# Nanobody recognition of a DUF6881 domain-containing protein

The target is a DUF6881 domain-containing protein from *Naumannella halotolerans*.

Target sequence: MAKANHYIRVRWIHEYEELPVELYSELDSQGWELRKVEVFAGGRSQAADAYGGAGDTRLGGEPVLPIDEIALDPQFKPEFVDRREFEDAWRCARRSVARWAS

Starting nanobody, numbered sequentially along the chain: QVQLVESGGGLVQPGGSLRLSCAASGSIFRISILGWYRQAPGKQRELVAHINILENTVYADSVKGRFTISRDNAKNTVYLQMNSLKPEDTAVYYCNEERYIEDDDGNVVPDGYNSWGQGTQVTVSS

Co-folded model of the target and the binder:
């Protein structure tokens, strides 16, 4: 049976302007990141996939933990999202990089 | 509660490489933010790199492109790979763990617990 990807959004509560405040991940059934979007304060976002990423944004080198384990640190507020919400964030990040690069 | 033990320091020539390790024992390693700091004589301790459970990394500008932080949750260990070392990288390198809690008002704040190792000396000289 083919195993479906799933999608999460993690809000990250912190005071550092240079770090993302939201992260979106497309995950395979074993928790490996396939695509990622980091959203920064002010709305700038950066995307990454298997071929690399914008800025310092990169896919993880280990499977992402289950969201219940991520939530044990109160800095993180994870939840599942649907593919449409992920794809919206992905398109926004890809558009933002092209606009800023010009 | 968390005990951090650094290793891997030493004397190396400019342009060389070292890999620092920080082994954590005690409570929950996998939900901590782990970082490397360094302190050279007469200078304040400064952040070198840190990594969280989502593998978000931050590097000081002076080490970007030369140093890589990583974690191995199965071994409860964080690493700092240091390449293209320069004399100005000479310092005692410390591993640090930072944890956060939610206070009674619902704010996310540091728990007042900062775990530090004893440090490992890195010396870069001819």
């Amino acid at each position: 049976m083919a195993k479906a990807n799933h999608y999460i959004r993690v809000r990250w509560i912190h005071e550092y302007e240079e770090l993302p405040v939201e992260l979106y991940s497309e995950l395979d059934s074993q928790g490996w990141e396939l695509r990622k979007v980091e959203v920064f304060a002010g709305g700038r976002s950066q995307a990454a996939d298997a071929y690399g990423g914008a800025g310092d944004t990169r896919l993880g080198g280990e499977p992402v933990l289950p969201i219940d384990e991520i939530a044990l640190d109160p800095q993180f507020k994870p939840e599942f999202v649907d593919r449409r919400e992920f794809e919206d964030a992905w398109r926004c990040a890809r558009r933002s990089v092209a606009r800023w690069a010009s | 509660q968390v005990q951090l033990v650094e290793s891997g320091g030493g004397l190396v020539q400019p342009g060389g490489s070292l890999r620092l390790s920080c082994a954590a024992s005690g409570s929950i390693f996998r939900i901590s933010i782990l970082g490397w700091y360094r302190q050279a004589p007469g200078k304040q301790r400064e952040l070198v790199a840190h990594i969280n459970i989502l593998e978000n990394t931050v590097y000081a500008d002076s080490v970007k492109g030369r140093f890589t932080i990583s974690r191995d949750n199965a071994k409860n260990t964080v690493y700092l790979q240091m390449n293209s070392l320069k004399p100005e990288d000479t310092a005692v390198y410390y591993c640090n763990e930072e944890r956060y809690i939610e206070d009674d008002d619902g704010n996310v704040v540091p728990d007042g617990y900062n775990s530090w190792g004893q440090g490992t000396q890195v010396t870069v000289s001819s």

All structures here are predicted, and every binding outcome is computed from them rather than measured.

## 1. Ile53Met

Ile53, in the binder's CDR2, rests against the target's helical Ile70 and strand residue Phe76. The mutant bearing Ile53Met is predicted to engage the target far less tightly than the baseline, the best design so far, which at this point is the starting nanobody. No reliable pose emerges. Methionine keeps the hydrophobic character but lacks isoleucine's rigid branching, which may matter in this setting.

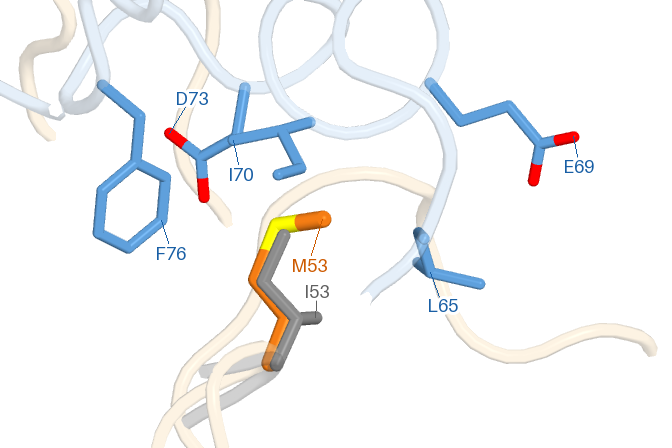
Ile53Met overlaid on the baseline pose near target Ile70 and Phe76, with the old side chain gray, the new one orange and target residues blue. Only one of the repeated predictions is pictured each time, with dashes for its possible hydrogen bonds; the discussion ignores those that don't recur across predictions.

## 2. His50Ile/Tyr100Thr/Glu102Met

Binder His50, in CDR2, has no lasting target contact. In CDR3, Tyr100 lies against target Gln75, and Glu102 grazes Pro74 and Lys77. In the prediction, the mutant underperforms the baseline by a wide margin and cannot be placed with confidence. Losing the aromatic ring at 100 may contribute, but the replacements cannot be judged separately.

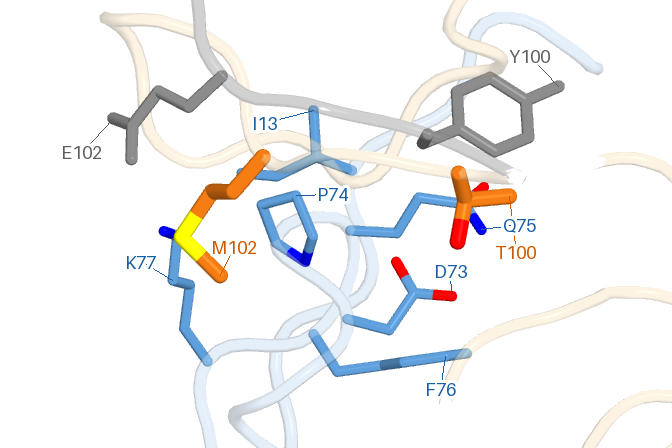
Tyr100Thr and Glu102Met overlaid on the baseline pose near target Pro74, Gln75 and Lys77.

## 3. Leu54Lys

The binder's Leu54, in CDR2, sits in a hydrophobic cluster of target Val10, Leu23, Ile70 and Phe76. The prediction marks Leu54Lys as probably a much worse binder, with no dependable pose. Burying a charge among nonpolar side chains means stripping away its water without compensation, a likely cause here.

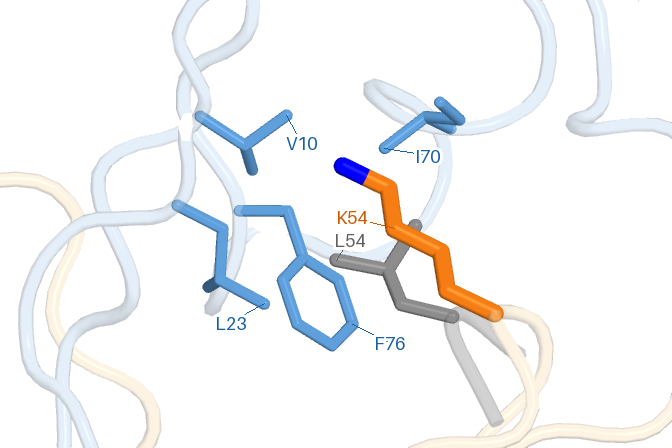
Leu54Lys overlaid on the baseline pose among target Val10, Leu23, Ile70 and Phe76.

## 4. Asn52Lys

Asn52 of the binder's CDR2 lies against the rings of target Trp12 and Phe76. The predicted binding outlook for Asn52Lys is strongly negative, and the complex has no well-defined arrangement. A long, charged side chain may fit poorly where a compact, neutral amide sat.

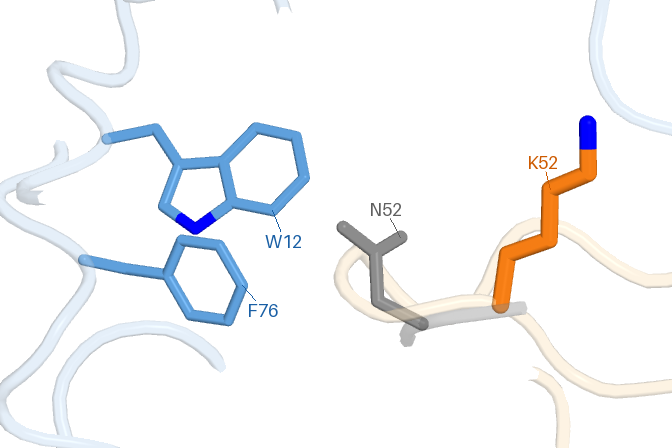
Asn52Lys beside target Trp12 and Phe76.

## 5. Leu54Pro

This replacement also concerns the binder leucine that meets target Val10, Leu23, Ile70 and Phe76. The mutant is expected to bind far less tightly than the baseline, and its position remains unresolved. Proline is nonpolar, but it probably cannot reach as far into the cluster and may distort the CDR2 backbone.

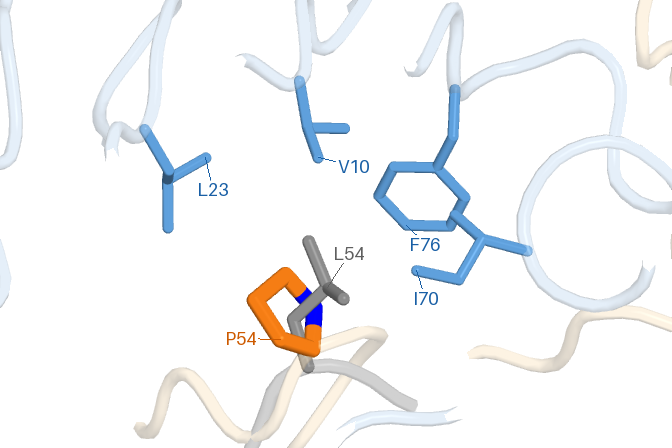
Leu54Pro overlaid on the baseline pose among target Val10, Leu23, Ile70 and Phe76.

## 6. Tyr100Phe/Ile101Tyr/Glu102Tyr

In the binder's CDR3, Tyr100 contacts target Gln75, Ile101 skims Pro74, and Glu102 brushes Pro74 and Lys77. The modelled mutant falls far short of the baseline and yields no trustworthy pose. Consecutive aromatic rings may crowd or reshape the loop, although no single replacement can be blamed.

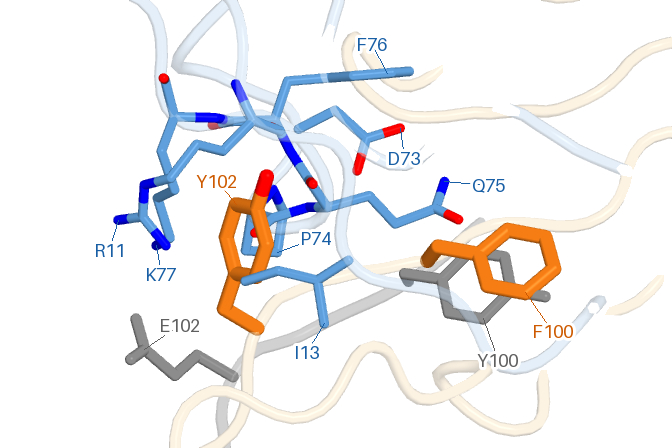
Tyr100Phe and Glu102Tyr overlaid on the baseline pose near target Pro74, Gln75 and Lys77.

## 7. Ile53Phe

Here a ring replaces the binder isoleucine that touches target Ile70 and Phe76. By prediction, Ile53Phe is probably a much poorer binder, without a settled pose. The broad, rigid ring may be too bulky for the space beside those residues.

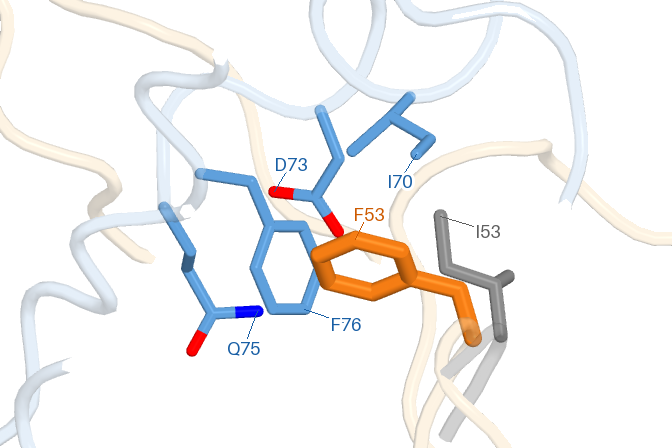
Ile53Phe overlaid on the baseline pose near target Ile70 and Phe76.

## 8. Val108Tyr

The binder's Val108, in CDR3, rests on target Ile13, Pro74 and Gln75. The computed outlook for Val108Tyr is sharply unfavorable, and no convincing complex forms. Tyrosine may be too large to lie against the target's Pro74 loop as valine does.

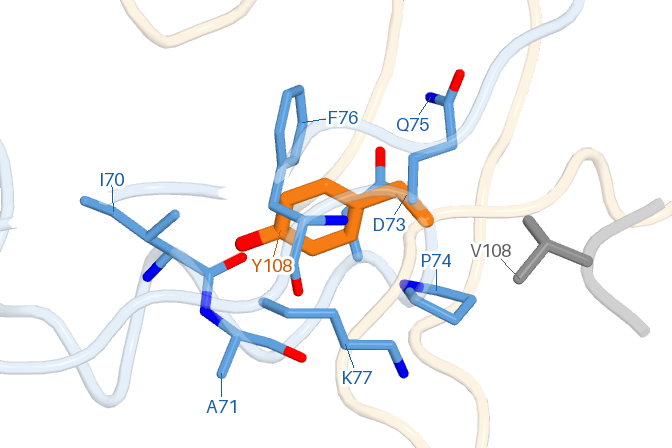
Val108Tyr overlaid on the baseline pose near target Asp73, Pro74 and Gln75.

## 9. Ile53Met/Glu55Gln/Tyr100Phe

Binder Ile53 contacts target Ile70 and Phe76, and Tyr100 contacts Gln75. Glu55, in CDR2, lies along the target's Gly60–Gly61 loop and hydrogen-bonds to the backbone of Gly61 and Glu62, close to the negative side chain of Glu62. The mutant is predicted to bind more tightly and becomes the baseline.

Met53 keeps isoleucine's partners and adds target Asp73, while Phe100 stays on Gln75. Gln55 retains the Gly61 hydrogen bond and now lies against Glu62. Binder Glu102 settles onto Pro74, while Asn52, Val58 and Val108 loosen from target Phe76, Leu19 and Ile13, respectively. Relief of charge repulsion at 55 is a plausible explanation, but that replacement is not isolated. Since Ile53Met alone fared badly, its effect appears to depend on context.

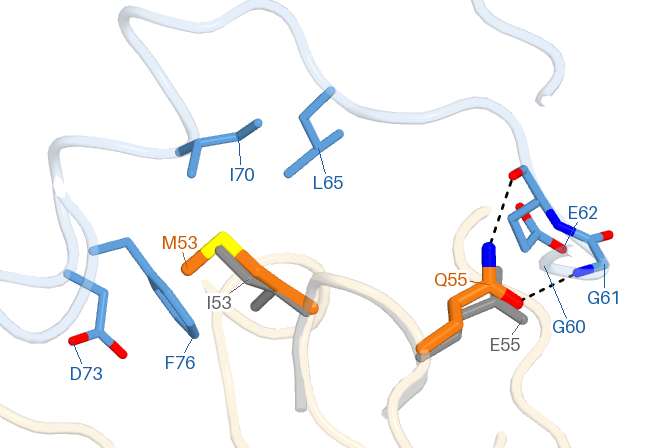
Glu55Gln and Ile53Met near target Gly61, Glu62, Ile70, Asp73 and Phe76.

## 10. Phe100Ser

The binder's Phe100 lays its ring against target Gln75. The serine mutant is predicted to underperform the baseline. Ser100 makes only glancing contact with target Asp73 and Pro74, suggesting that this loop needs a larger side chain to cover it.

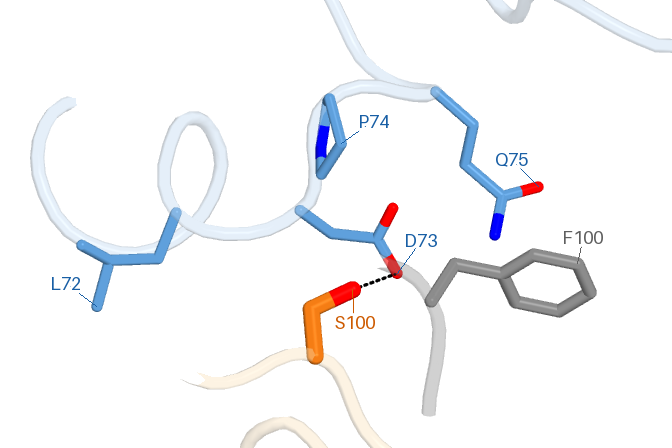
Phe100Ser near target Asp73, Pro74 and Gln75.

## 11. Arg30Lys/Ile31Trp/Glu102Val

In the binder's CDR1, Arg30 leans on target Leu65 and forms a salt bridge with Glu69, while Ile31 lightly touches Leu65, Glu69, Leu72 and Asp73. Binder Glu102 rests on Pro74. The prediction points to a much worse binder, with no credible pose. Lysine preserves the charge, so altered geometry, tryptophan's bulk or the change at 102 could each be responsible.

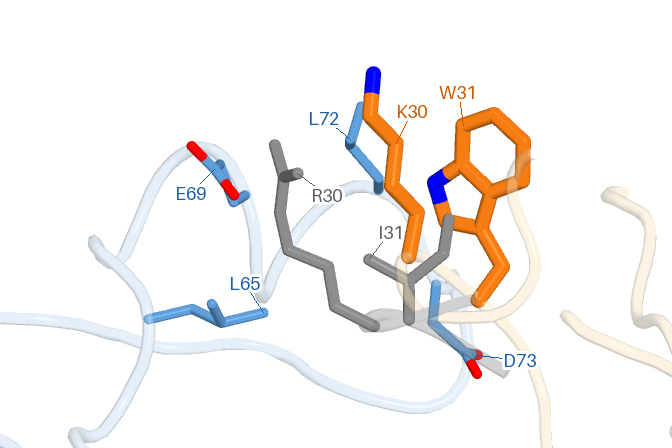
Arg30Lys and Ile31Trp overlaid on the baseline pose near target Leu65, Glu69, Leu72 and Asp73.

## 12. Arg30Phe

Binder Arg30, the partner of target Leu65 and Glu69, is now replaced alone. The predicted outlook is negative, and the baseline stands. Phe30 moves to target Asp73, binder Ser32 gains hydrogen bonds to Asp73 and Gln75, and Val108 regains Ile13. These additions apparently do not repay the lost salt bridge and Leu65 contact.

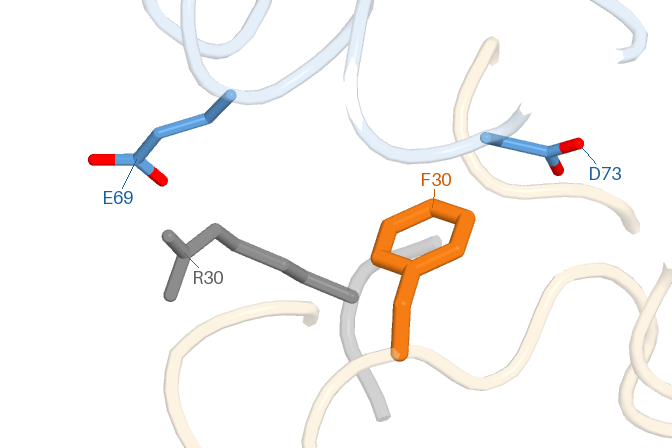
Arg30Phe near target Glu69 and Asp73, with the old binder overlaid on the new pose.

## 13. Ile33Lys

Ile33, in the binder's CDR1, only just reaches target Gln75. The mutant is expected to engage the target more tightly, and Lys33 is carried into the baseline. The lysine has no persistent target contact, although binder framework residue Asn73 makes a backbone hydrogen bond to target Glu62. Direct contacts do not readily explain the gain. Long-range attraction to this acidic target is one possibility.

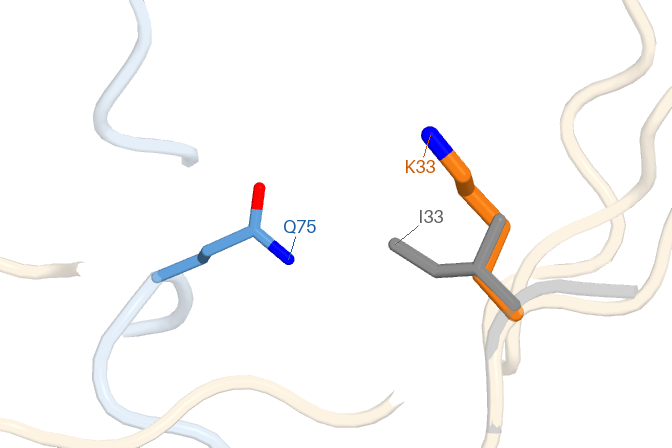
Ile33Lys near target Gln75.

## 14. Asn52Tyr/Asn56Leu/Val58Gly

In the binder's CDR2, Asn52 now only brushes target Trp12 and Phe76, and Val58 grazes Leu19. Asn56 rests on Trp12 and hydrogen-bonds to Glu38. The modelled mutant underperforms the baseline.

Tyr52 presses on target Trp12 and Phe76, Leu56 meets Trp12, Leu23 and Phe76, and Gly58 stays marginal. Binder His50 and Val108 gain Tyr16 and Ile13, and Glu102 forms a salt bridge with Lys77. However, Leu54 loses target Leu23, and Gln55 loses its hydrogen bonds to the Gly61 and Glu62 backbone. The added bulk may shift CDR2 off contacts that matter more than those gained.

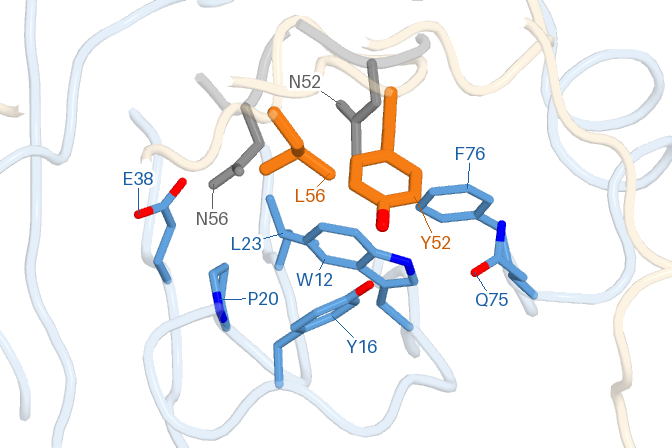
Asn52Tyr and Asn56Leu near target Trp12, Leu23, Glu38 and Phe76.

## 15. Asn56Val

Binder Asn56 contacts target Trp12 and hydrogen-bonds to Glu38. The prediction makes Asn56Val probably a better binder, and it joins the baseline. Val56 gives up the hydrogen bond but nestles against target Trp12 and Pro20. A compact nonpolar side chain seems to suit these rings while leaving Leu54 undisturbed.

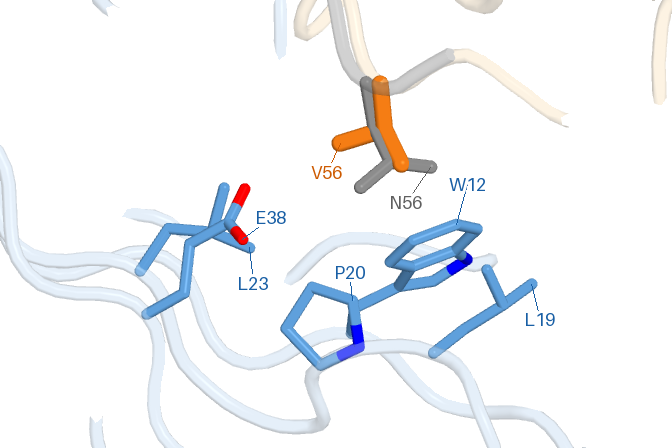
Asn56Val near target Trp12, Pro20 and Glu38.

## 16. Arg30Ala/Phe100Leu/Ile101Phe

Binder Arg30 meets target Leu65 and Glu69, Phe100 covers Asp73 and Gln75, and Ile101 skims Pro74. The computed binding outlook is strongly negative. Ala30 keeps only Leu65, Leu100 keeps only Asp73, and Phe101 has no stable partner. Binder Glu102 and Val108 both leave Pro74, with Val108 shifting to target Leu72. Losing the salt bridge while loosening CDR3 probably accounts for the drop.

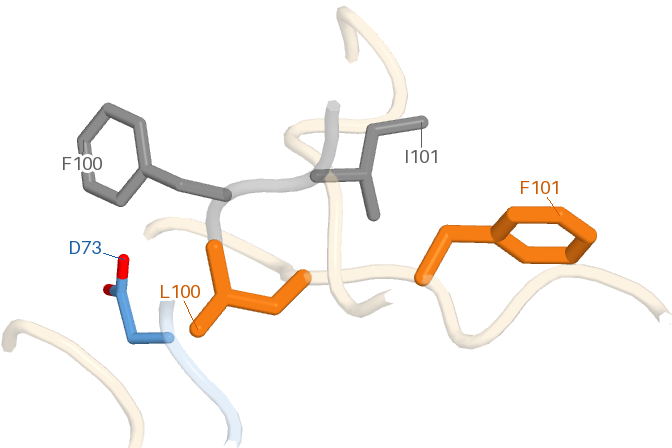
Phe100Leu and Ile101Phe near target Asp73, with the old binder overlaid on the new pose.

## 17. Leu54Val/Ile101Tyr/Val108Arg

Binder Leu54 spans target Val10, Leu23, Ile70 and Phe76, while Val108 rests on Pro74 and Ile101 grazes it. The mutant is predicted to bind less tightly than the baseline. Arg108 keeps Pro74 and adds a salt bridge to target Asp73, but Tyr101 finds no regular partner and Phe100 leaves Gln75. The shorter Val54 no longer reaches Val10 or Ile70. An underfilled cluster may outweigh the new charge pair, though neither effect is isolated.

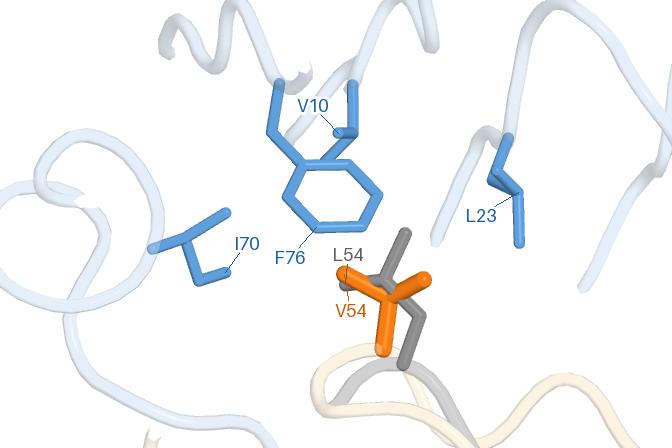
Leu54Val among target Val10, Leu23, Ile70 and Phe76.

## 18. Leu54Asn

An amide of similar shape replaces the binder leucine lying among target Val10, Leu23, Ile70 and Phe76. The mutant is predicted to fall far below the baseline, and no reliable pose is found. Shape alone appears insufficient, probably because these nonpolar side chains offer the amide no hydrogen-bond partner.

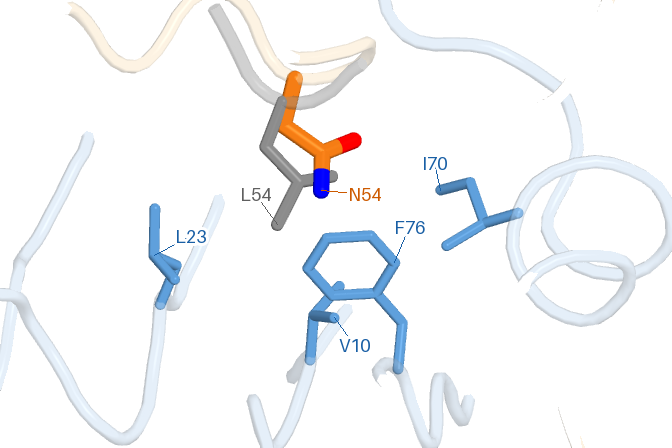
Leu54Asn overlaid on the baseline pose among target Val10, Leu23, Ile70 and Phe76.

## 19. Val56Ile/Val58Phe/Ile101Pro

Binder Val56 contacts target Trp12 and Pro20, while Val58 and Ile101 lightly touch Leu19 and Pro74, respectively. The model suggests that the mutant is probably a worse binder than the baseline.

Ile56 trades target Pro20 for Leu23, which binder Leu54 loses. Phe58 merely brushes Glu18, and Pro101 has no lasting contact. Binder Phe100 slides from Gln75 to Pro74, which Glu102 leaves. As with Leu56 earlier, a larger residue at 56 may compete with Leu54, although the accompanying replacements could also be responsible.

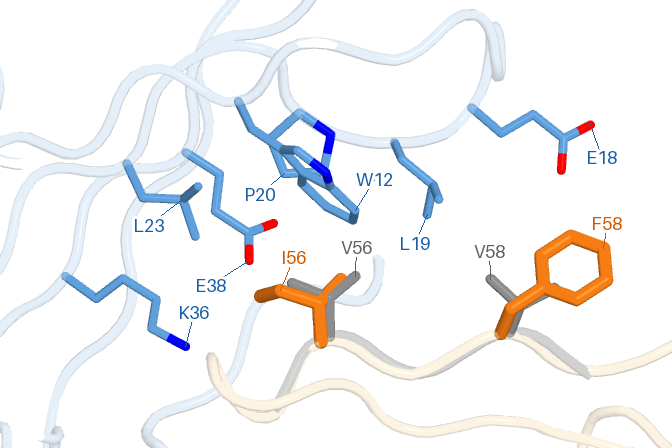
Val56Ile and Val58Phe near target Trp12, Glu18, Leu19, Pro20 and Leu23.

## What the predictions favor

The best design overall is mutant 15, which carries Ile33Lys/Ile53Met/Glu55Gln/Asn56Val/Tyr100Phe. It has a confidently modelled interface and is predicted to bind far better than the starting nanobody.

Final sequence: QVQLVESGGGLVQPGGSLRLSCAASGSIFRISKLGWYRQAPGKQRELVAHINMLQVTVYADSVKGRFTISRDNAKNTVYLQMNSLKPEDTAVYYCNEERFIEDDDGNVVPDGYNSWGQGTQVTVSS

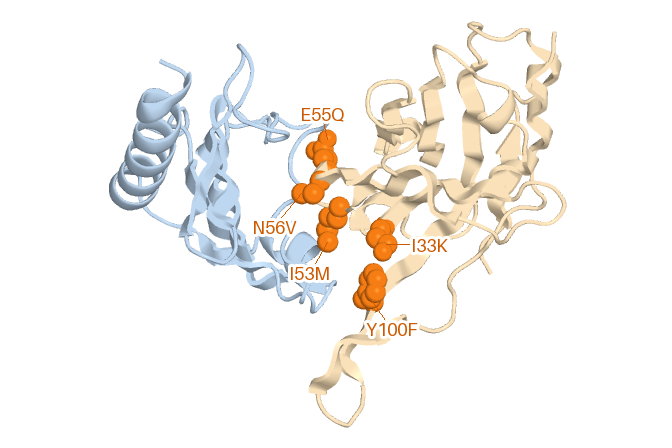
The final complex, with the target pale blue, the binder pale orange and side chains that differ from the start as orange spheres.

The predictions favor a hydrophobic CDR2 at the center of the interface. Leucine at binder position 54 fills the target's Val10, Leu23, Ile70 and Phe76 cluster. Met53 extends over target Leu65, Ile70, Asp73 and Phe76, though it is favored only in combination with Gln55 and Phe100. Position 56 suits a small nonpolar residue against target Trp12 and Pro20.

Around this center, the models favor neutral Gln55 bonding to the backbone of target Gly61 and Glu62, and Arg30 pairing with target Glu69. Lysine helps at binder position 33 without a steady contact. In CDR3, an aromatic ring at 100 covers target Asp73 and Gln75, while Glu102 and Val108 rest on Pro74.

The predictions argue against charged or polar residues or proline at 54, lysine at 52, aromatic bulk at 53 or 108, serine at 100 and removal of Arg30. Less certainly, they discourage shortening Leu54 or enlarging Val56. Extra contacts at the edges offer little when they come at the cost of Leu54's packing or Arg30's salt bridge.